# Reading the interface of a minibinder against a C-type lectin domain

The starting design is an 80-residue helical minibinder that sits with its third and fourth helices against a C-type lectin domain-containing protein from Mugilogobius chulae. None of these binders has been made or assayed, so every structure and outcome is a prediction.

Target sequence: MLVQSCSEAFPFLCYKHNLVLVQKKLSWEQALEACGNISPKHRLLSLEPSDLNNVLNHVQQASTSKVWVGLRFLGGSWFWSDGGAVSLSLPECPQSGLHCGALVVDRSSGSDLIEPSDCSQSLSVLCYGEP

Starting binder: SRLRKQFAEFRRLTGGKNPDIARQLKRGVDKAEKLSAGEEEKRDLYILQRILLRNVKNPEAMAKIEKAIDNQIKEIEAAN

The two are predicted to dock like this:
Amino acid sequence: MLVQSCSEAFPFLCYKHNLVLVQKKLSWEQALEACGNISPKHRLLSLEPSDLNNVLNHVQQASTSKVWVGLRFLGGSWFWSDGGAVSLSLPECPQSGLHCGALVVDRSSGSDLIEPSDCSQSLSVLCYGEP
Amino acid sequence: SRLRKQFAEFRRLTGGKNPDIARQLKRGVDKAEKLSAGEEEKRDLYILQRILLRNVKNPEAMAKIEKAIDNQIKEIEAAN
């Protein structure tokens, strides 16, 4: 075993235990399936503020400018696809068609952390799996 | 229909467990078909059902998804 835990020093070695970057370009629906196909415990990431630095380090390798996470506007509200509570600041009325949340990889121009995006857009995917 | 096929899969995978949620999903599917719900409303129910299939073993997640299904049913009713 080359690395015993998911540390920030070796982000791609966390593949088996925590964060998984799926480099395929997929729609949000396809991303939901892709995370679940890794294992029964993998799902689109629910982002907590305390996880931010680890997550941003991991997604630096992404092949798209933003990546799918488990945030979606359904039933008049934003929610995480794993059922977690949404504590992020998000538009109450997102623009029509921008009902899925994508984590922005390069925030050097002061962009928001999460960008409401067209759910059919093809992006890389960030999954989370419990060991 | 796609929604009906997915509902049947949910019932098969859960073995009849989660009867309240199964009734709720069925009401949503029946309502969407009877009222000829728009494609976006049907897609949203389809996505909720797929999210539910990913979370059948997580009661807290199931409860939150149940609430979202209730909201989608209300939206279908309001749109029609």

On binder helix 3, D44 forms a salt bridge with target R72 and leans on L74, while I47 lies against target W28, E29 and R72. Binder L48 and I51 cover target L74, F79 and S81. Binder R50 pairs with target E33, and N55 hydrogen-bonds to target R43 and the S81 backbone. On helix 4, K64 meets target G83, A68 meets target F79, and N71, Q72 and E75 gather around the target's G75 loop.

## 1. K64R

If you make K64R in the starting binder, predicted binding goes up. The lysine rests only on target G83, whereas arginine hydrogen-bonds to the G83 backbone and lies against target F79 and A85. Its flat guanidinium group plausibly suits a site offering both a backbone carbonyl and a nonpolar surface. This mutant becomes the current lead, the design on which further substitutions are made.

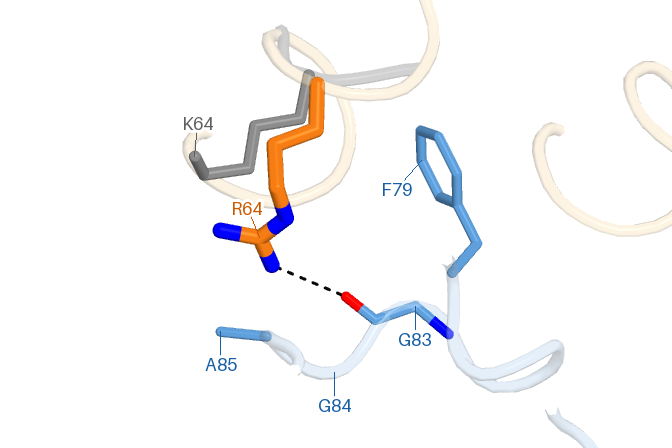
K64R near target F79, G83, G84 and A85, with the old binder laid onto the new pose, the old side chain gray, the new one orange and target residues blue. Here and below, any dashes link polar atoms that lie close in one sampled model; only those that persist from model to model count as bonds in the text.

## 2. R43S/E75R

With R43S/E75R, the binder is expected to bind the target more readily. Binder R43 has a salt bridge to target E29, which the much shorter serine trades for hydrogen bonds to target E29 and R72. At binder position 75, neither the current lead's glutamate nor the new arginine holds a steady contact. The visible change is at 43, but this pair alone cannot apportion the credit. Both substitutions carry forward.

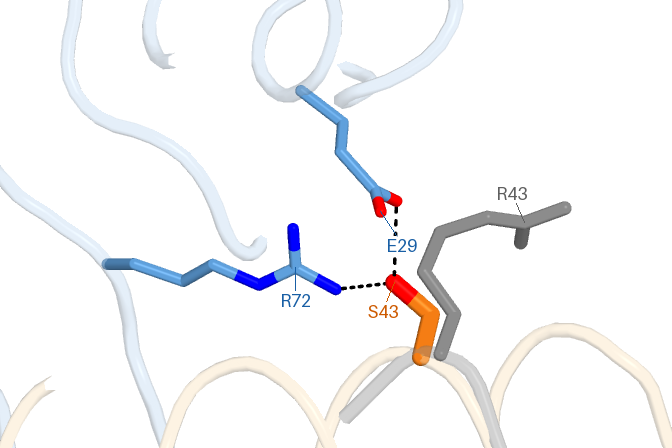
R43S beside target E29 and R72.

## 3. I47F

As for I47F, the binder ends up binding far worse in the model. In the current lead, isoleucine fits against target W28, E29 and L74. Phenylalanine leaves E29 and spreads onto target R72, F79 and S81. Meanwhile, binder R2 loses its salt bridge to target E29, and binder S43 its hydrogen bond to target R72. The ring touches more surface, but its bulk may unsettle those polar neighbors.

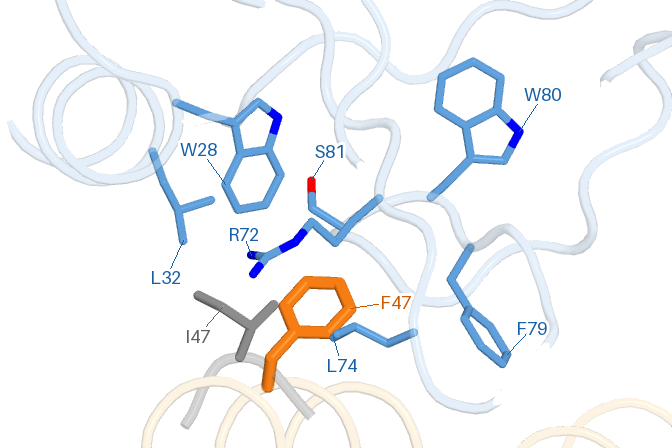
I47F among target W28, L32, R72, L74, F79, W80 and S81.

## 4. I47A/R64K

The I47A/R64K mutant is predicted to bind much worse than the current lead. Alanine gives up target W28, E29 and L74 and touches only R72, probably leaving the site underfilled. Lysine keeps target F79 and the G83 backbone hydrogen bond but misses A85. Either substitution could contribute to the drop, and neither is kept.

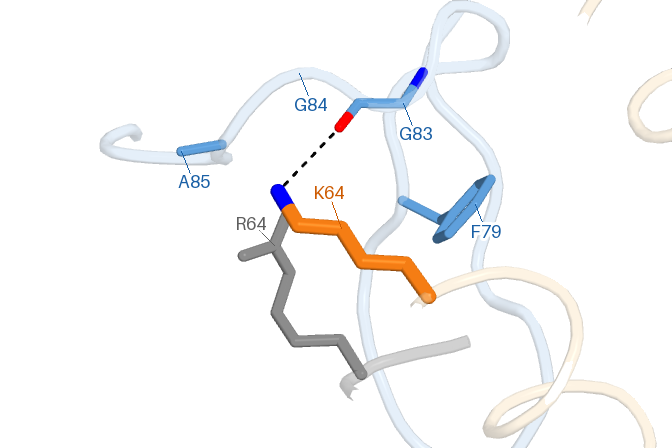
R64K beside target F79, G83, G84 and A85.

## 5. S43R

For S43R, the computed effect is unfavorable for binding. Arginine restores the salt bridge to target E29 at the cost of serine's hydrogen bonds to target E29 and R72. Because binder R75 stays in place, this reversal isolates position 43 and suggests that a small hydroxyl fits there better than a long, charged side chain.

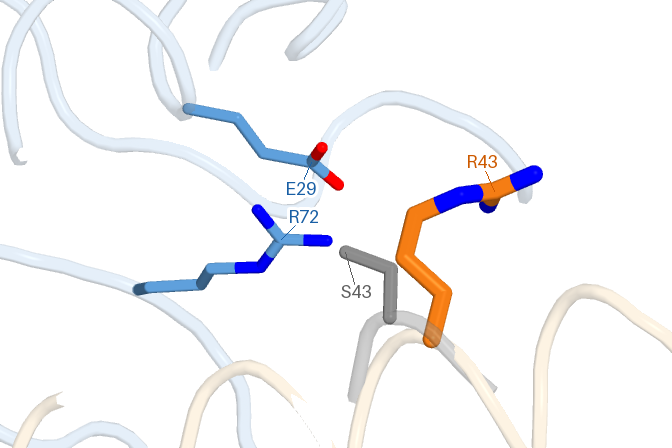
S43R beside target E29 and R72.

## 6. R64F

The predicted verdict on R64F is strongly destabilizing for binding. Phenylalanine still meets target F79, but it loses target A85, and its ring cannot donate a hydrogen bond to the target's G83 backbone. Nonpolar contact with F79 alone seems insufficient here, so the current lead keeps arginine.

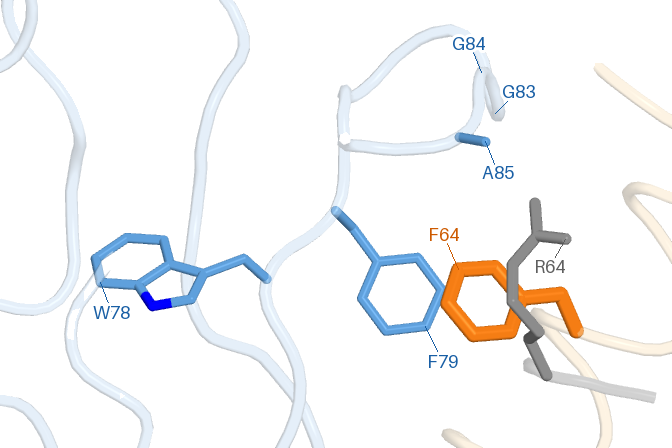
R64F near target W78, F79, G83, G84 and A85.

## 7. E41L

If you make E41L, modelled binding goes up. Neither side chain at this helix 3 position touches the target steadily, so the contacts do not explain the gain. Leucine is a good helix former and might steady this part of the binder, though that is a guess. The mutant becomes the current lead.

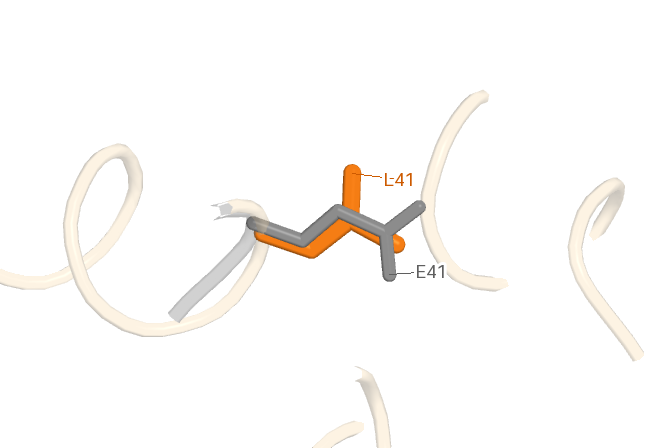
E41L, with no target residue close enough to be drawn.

## 8. D44L

With D44L, the binder is expected to bind far less readily. Leucine keeps the contact with target L74 but has no charge to pair with target R72. The binder shifts, and its R2, S43 and L48 lose their links to target E29, R72 and L74, respectively. The aspartate's salt bridge probably helps hold helix 3 in register.

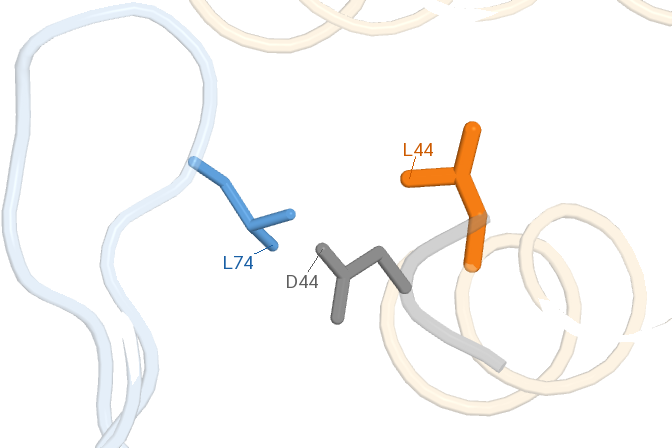
D44L beside target L74, with the old binder laid onto the new pose.

## 9. R54Q

As for R54Q, predicted binding ends up much weaker. Binder R54, on helix 3, sits near the like charge of target R43, but it also rests on target D82 and forms a salt bridge with E130. Glutamine only grazes target R43 and S81, and binder N55 loses its hydrogen bond to the target's D82 backbone. Those losses apparently outweigh any relief from charge repulsion.

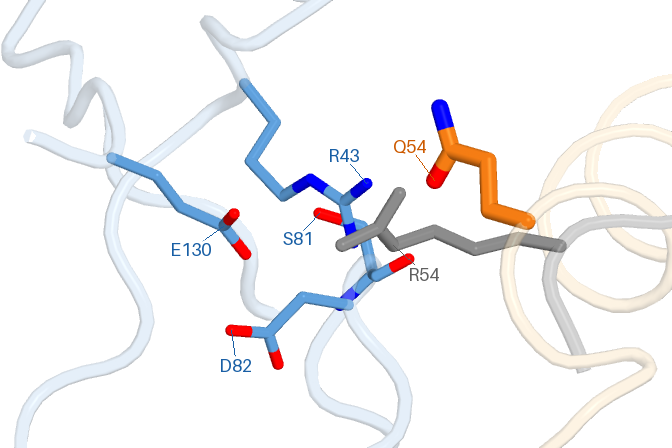
R54Q among target R43, S81, D82 and E130.

## 10. I51L

The I51L mutant is predicted to bind the target far worse. Isoleucine rests on target S81, and leucine keeps that contact while adding target F79. The contacts therefore do not account for the penalty, though moving the side chain's branch point may make for a more awkward fit. The current lead is unchanged.

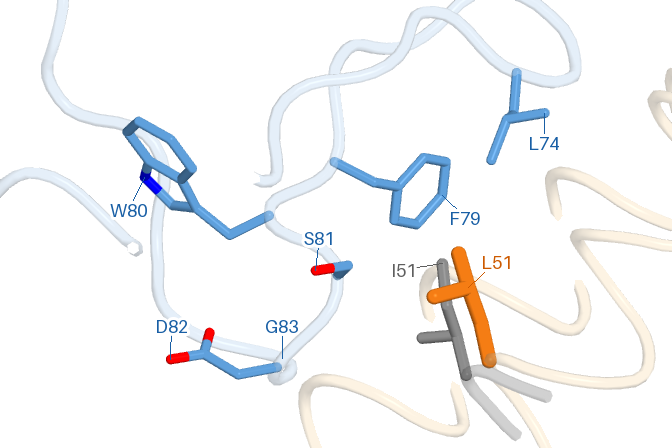
I51L near target L74, F79, W80, S81, D82 and G83.

## 11. K31A/I51M

For K31A/I51M, the computed effect is favorable for binding. Binder position 31, on helix 2, has no lasting target contact before or after. Position 51 moves from target S81 to F79, binder A68 gains target G75, and binder S43 loses its hydrogen bonds to the target.

Flexible methionine may settle well against the aromatic ring, but reaching F79 cannot be the whole story, since leucine does that too. Methionine is never tried without K31A, so the gain belongs to the pair. Both join the current lead.

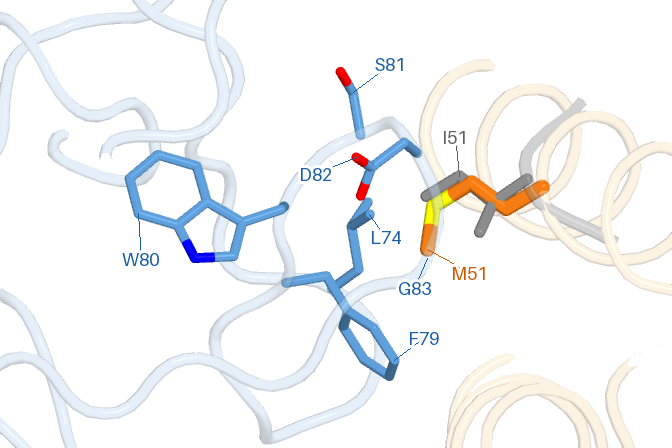
I51M near target L74, F79, W80, S81, D82 and G83.

## 12. E40L/S43T

E40L/S43T comes out as strongly destabilizing for binding in the model. Binder E40 only brushes target H99, and leucine makes no steady contact. Threonine presses on target E29, which serine now touches only lightly. Binder R2 and I47 both lose E29, and binder R50 loses target L32. The extra methyl group may crowd this corner, although its effect cannot be separated from E40L.

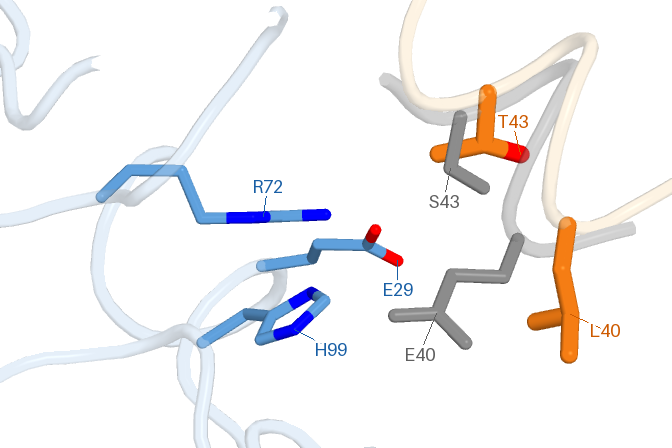
S43T and E40L with target E29, R72 and H99.

## 13. I47L/R50W

If you make I47L/R50W, predicted binding goes down sharply. Leucine keeps target W28 and L74 but exchanges E29 for R72, while tryptophan rests on target L32 as arginine does. The salt bridge from binder R2 to target E29 disappears, as does the contact between binder A68 and target G75. Altered shape at 47, lost charge at 50, or both could be responsible.

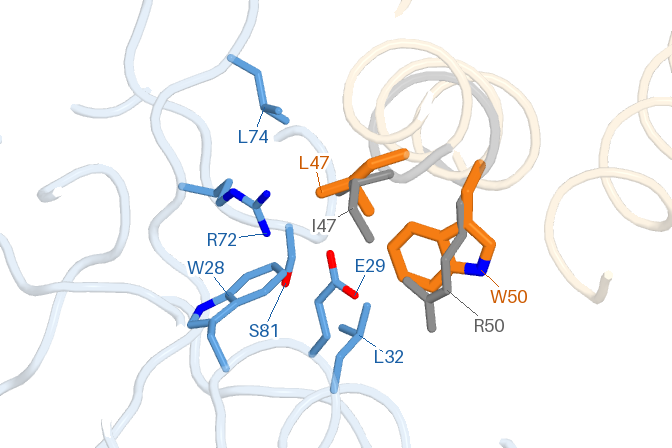
I47L and R50W with target W28, E29, L32, R72, L74 and S81.

## 14. R50M

With R50M, the binder is expected to bind much less readily. Methionine keeps target L32 and adds E33, but the binder changes its seating. Its R2 and D44 lose their salt bridges to target E29 and R72, and its M51 comes off target F79. The local gain seems a poor trade for that wider disruption.

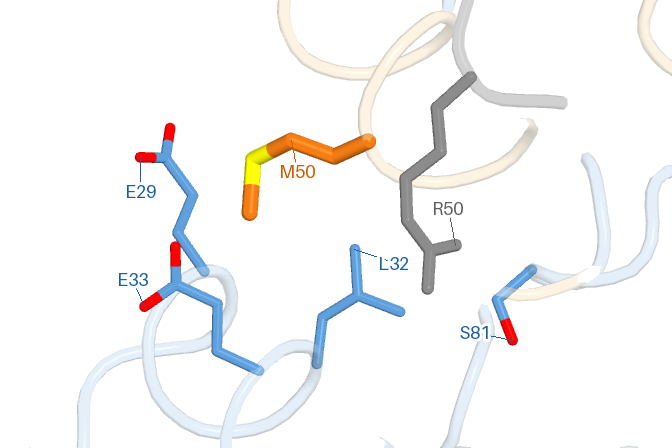
R50M near target E29, L32, E33 and S81.

## 15. R50I

As for R50I, the binder ends up binding worse in the prediction. The shorter, branched isoleucine loses target L32 and finds no steady replacement. Taken with methionine and tryptophan, this suggests that arginine's reach and positive charge both suit a target helix carrying E29 and E33. Binder R50 stays.

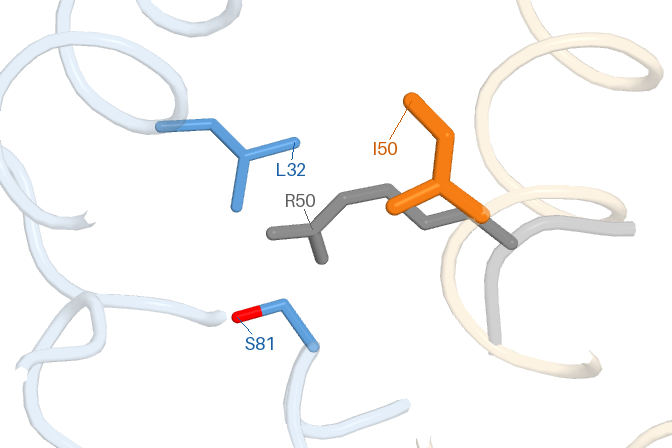
R50I beside target L32 and S81.

## 16. R2G/E40M

The R2G/E40M mutant is computed to bind far worse. Glycine removes the salt bridge from binder helix 1 to target E29, and methionine gives up a faint contact with target H99. Binder S43 regains a hydrogen bond to target E29, which does not make up the difference. The lost charge pair is a plausible cause, but neither substitution is tried alone.

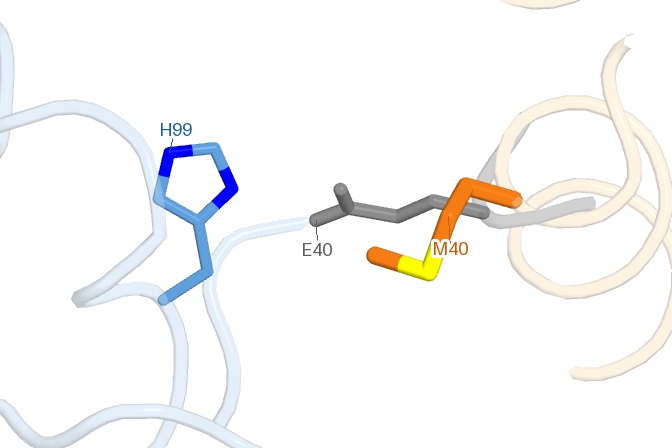
E40M beside target H99.

## 17. S43G/I47K

For S43G/I47K, the predicted effect is very unfavorable for binding. Neither new residue holds a contact, so the packing of binder position 47 against target W28, E29 and L74 is gone. The binder slides, bringing its L48 onto target E29 and breaking the salt bridges of its R2 and D44. Lysine is probably costly to bury here, and glycine may also loosen the helix.

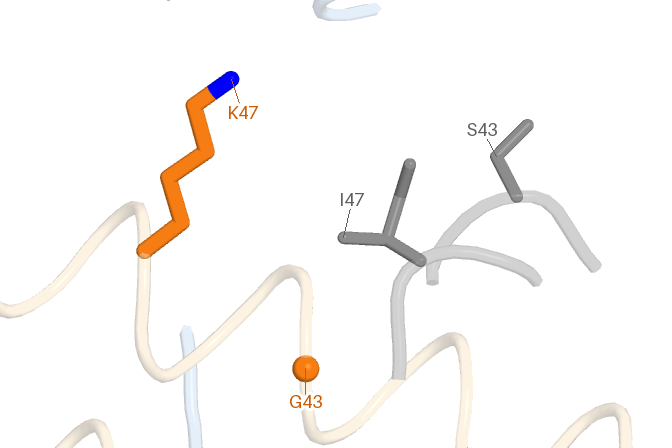
I47K and S43G, with the old binder laid onto the new pose and no target residue close enough to be drawn.

## 18. N71V

The modelled verdict on N71V is strongly destabilizing for binding. Asparagine lies against target G75 and hydrogen-bonds to its backbone, while valine does neither. The binder repositions, losing the salt bridge from its D44 to target R72 and the contact of its M51 with target F79. The amide likely pins helix 4 to this loop, and it is retained.

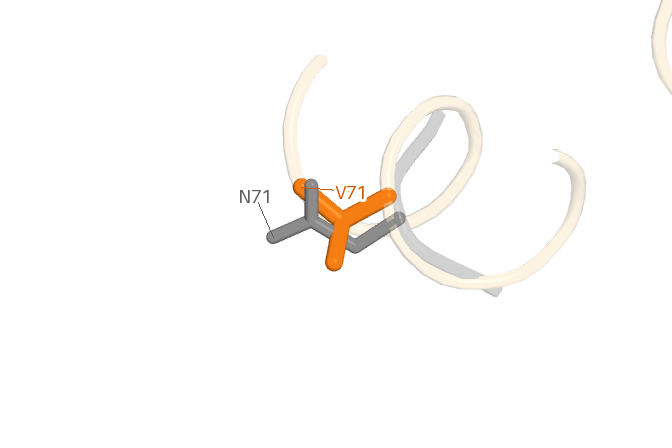
N71V, with the old binder laid onto the new pose and no target residue near enough to be shown.

## The resulting design and what the target favors

The best design is mutant 11, which carries K31A/E41L/R43S/I51M/K64R/E75R relative to the start. It is predicted to bind far better than the starting binder, and its interface is modelled with confidence.

Final binder: SRLRKQFAEFRRLTGGKNPDIARQLKRGVDAAEKLSAGEELKSDLYILQRMLLRNVKNPEAMARIEKAIDNQIKRIEAAN

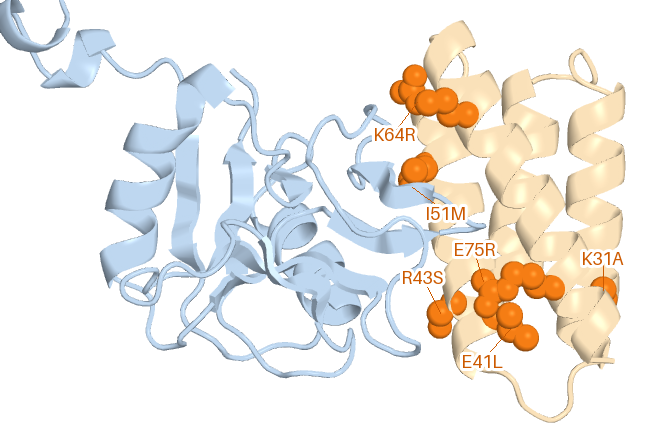
The whole final complex, with the target pale blue, the binder pale orange and the side chains that differ from the start as orange spheres.

The predictions favor a closely fitted nonpolar center on binder helix 3, with I47 against target W28, E29 and L74, L48 on target L74, and M51 on target F79. Binder A68 adds a small side chain against target G75 and F79. Shape appears to matter more than added contact, since I47F and I51L each touch more of the target and fare much worse.

Around that center, they favor complementary charges, with binder D44 facing target R72 and binder R2 facing target E29, along with arginine at binder positions 50 and 54. The target's loops are best met by hydrogen-bonding side chains: binder N55, R64 and N71 engage the backbones of target D82, G83 and G75, respectively. Serine is preferred to arginine at binder position 43, and leucine helps at 41 without a steady contact.

The predictions argue against resizing or charging binder position 47, removing the charge at 54, or putting hydrophobic residues in place of binder D44, R50, R64 or N71. Many of these substitutions also cost contacts elsewhere, so check the whole interface when judging any one of them.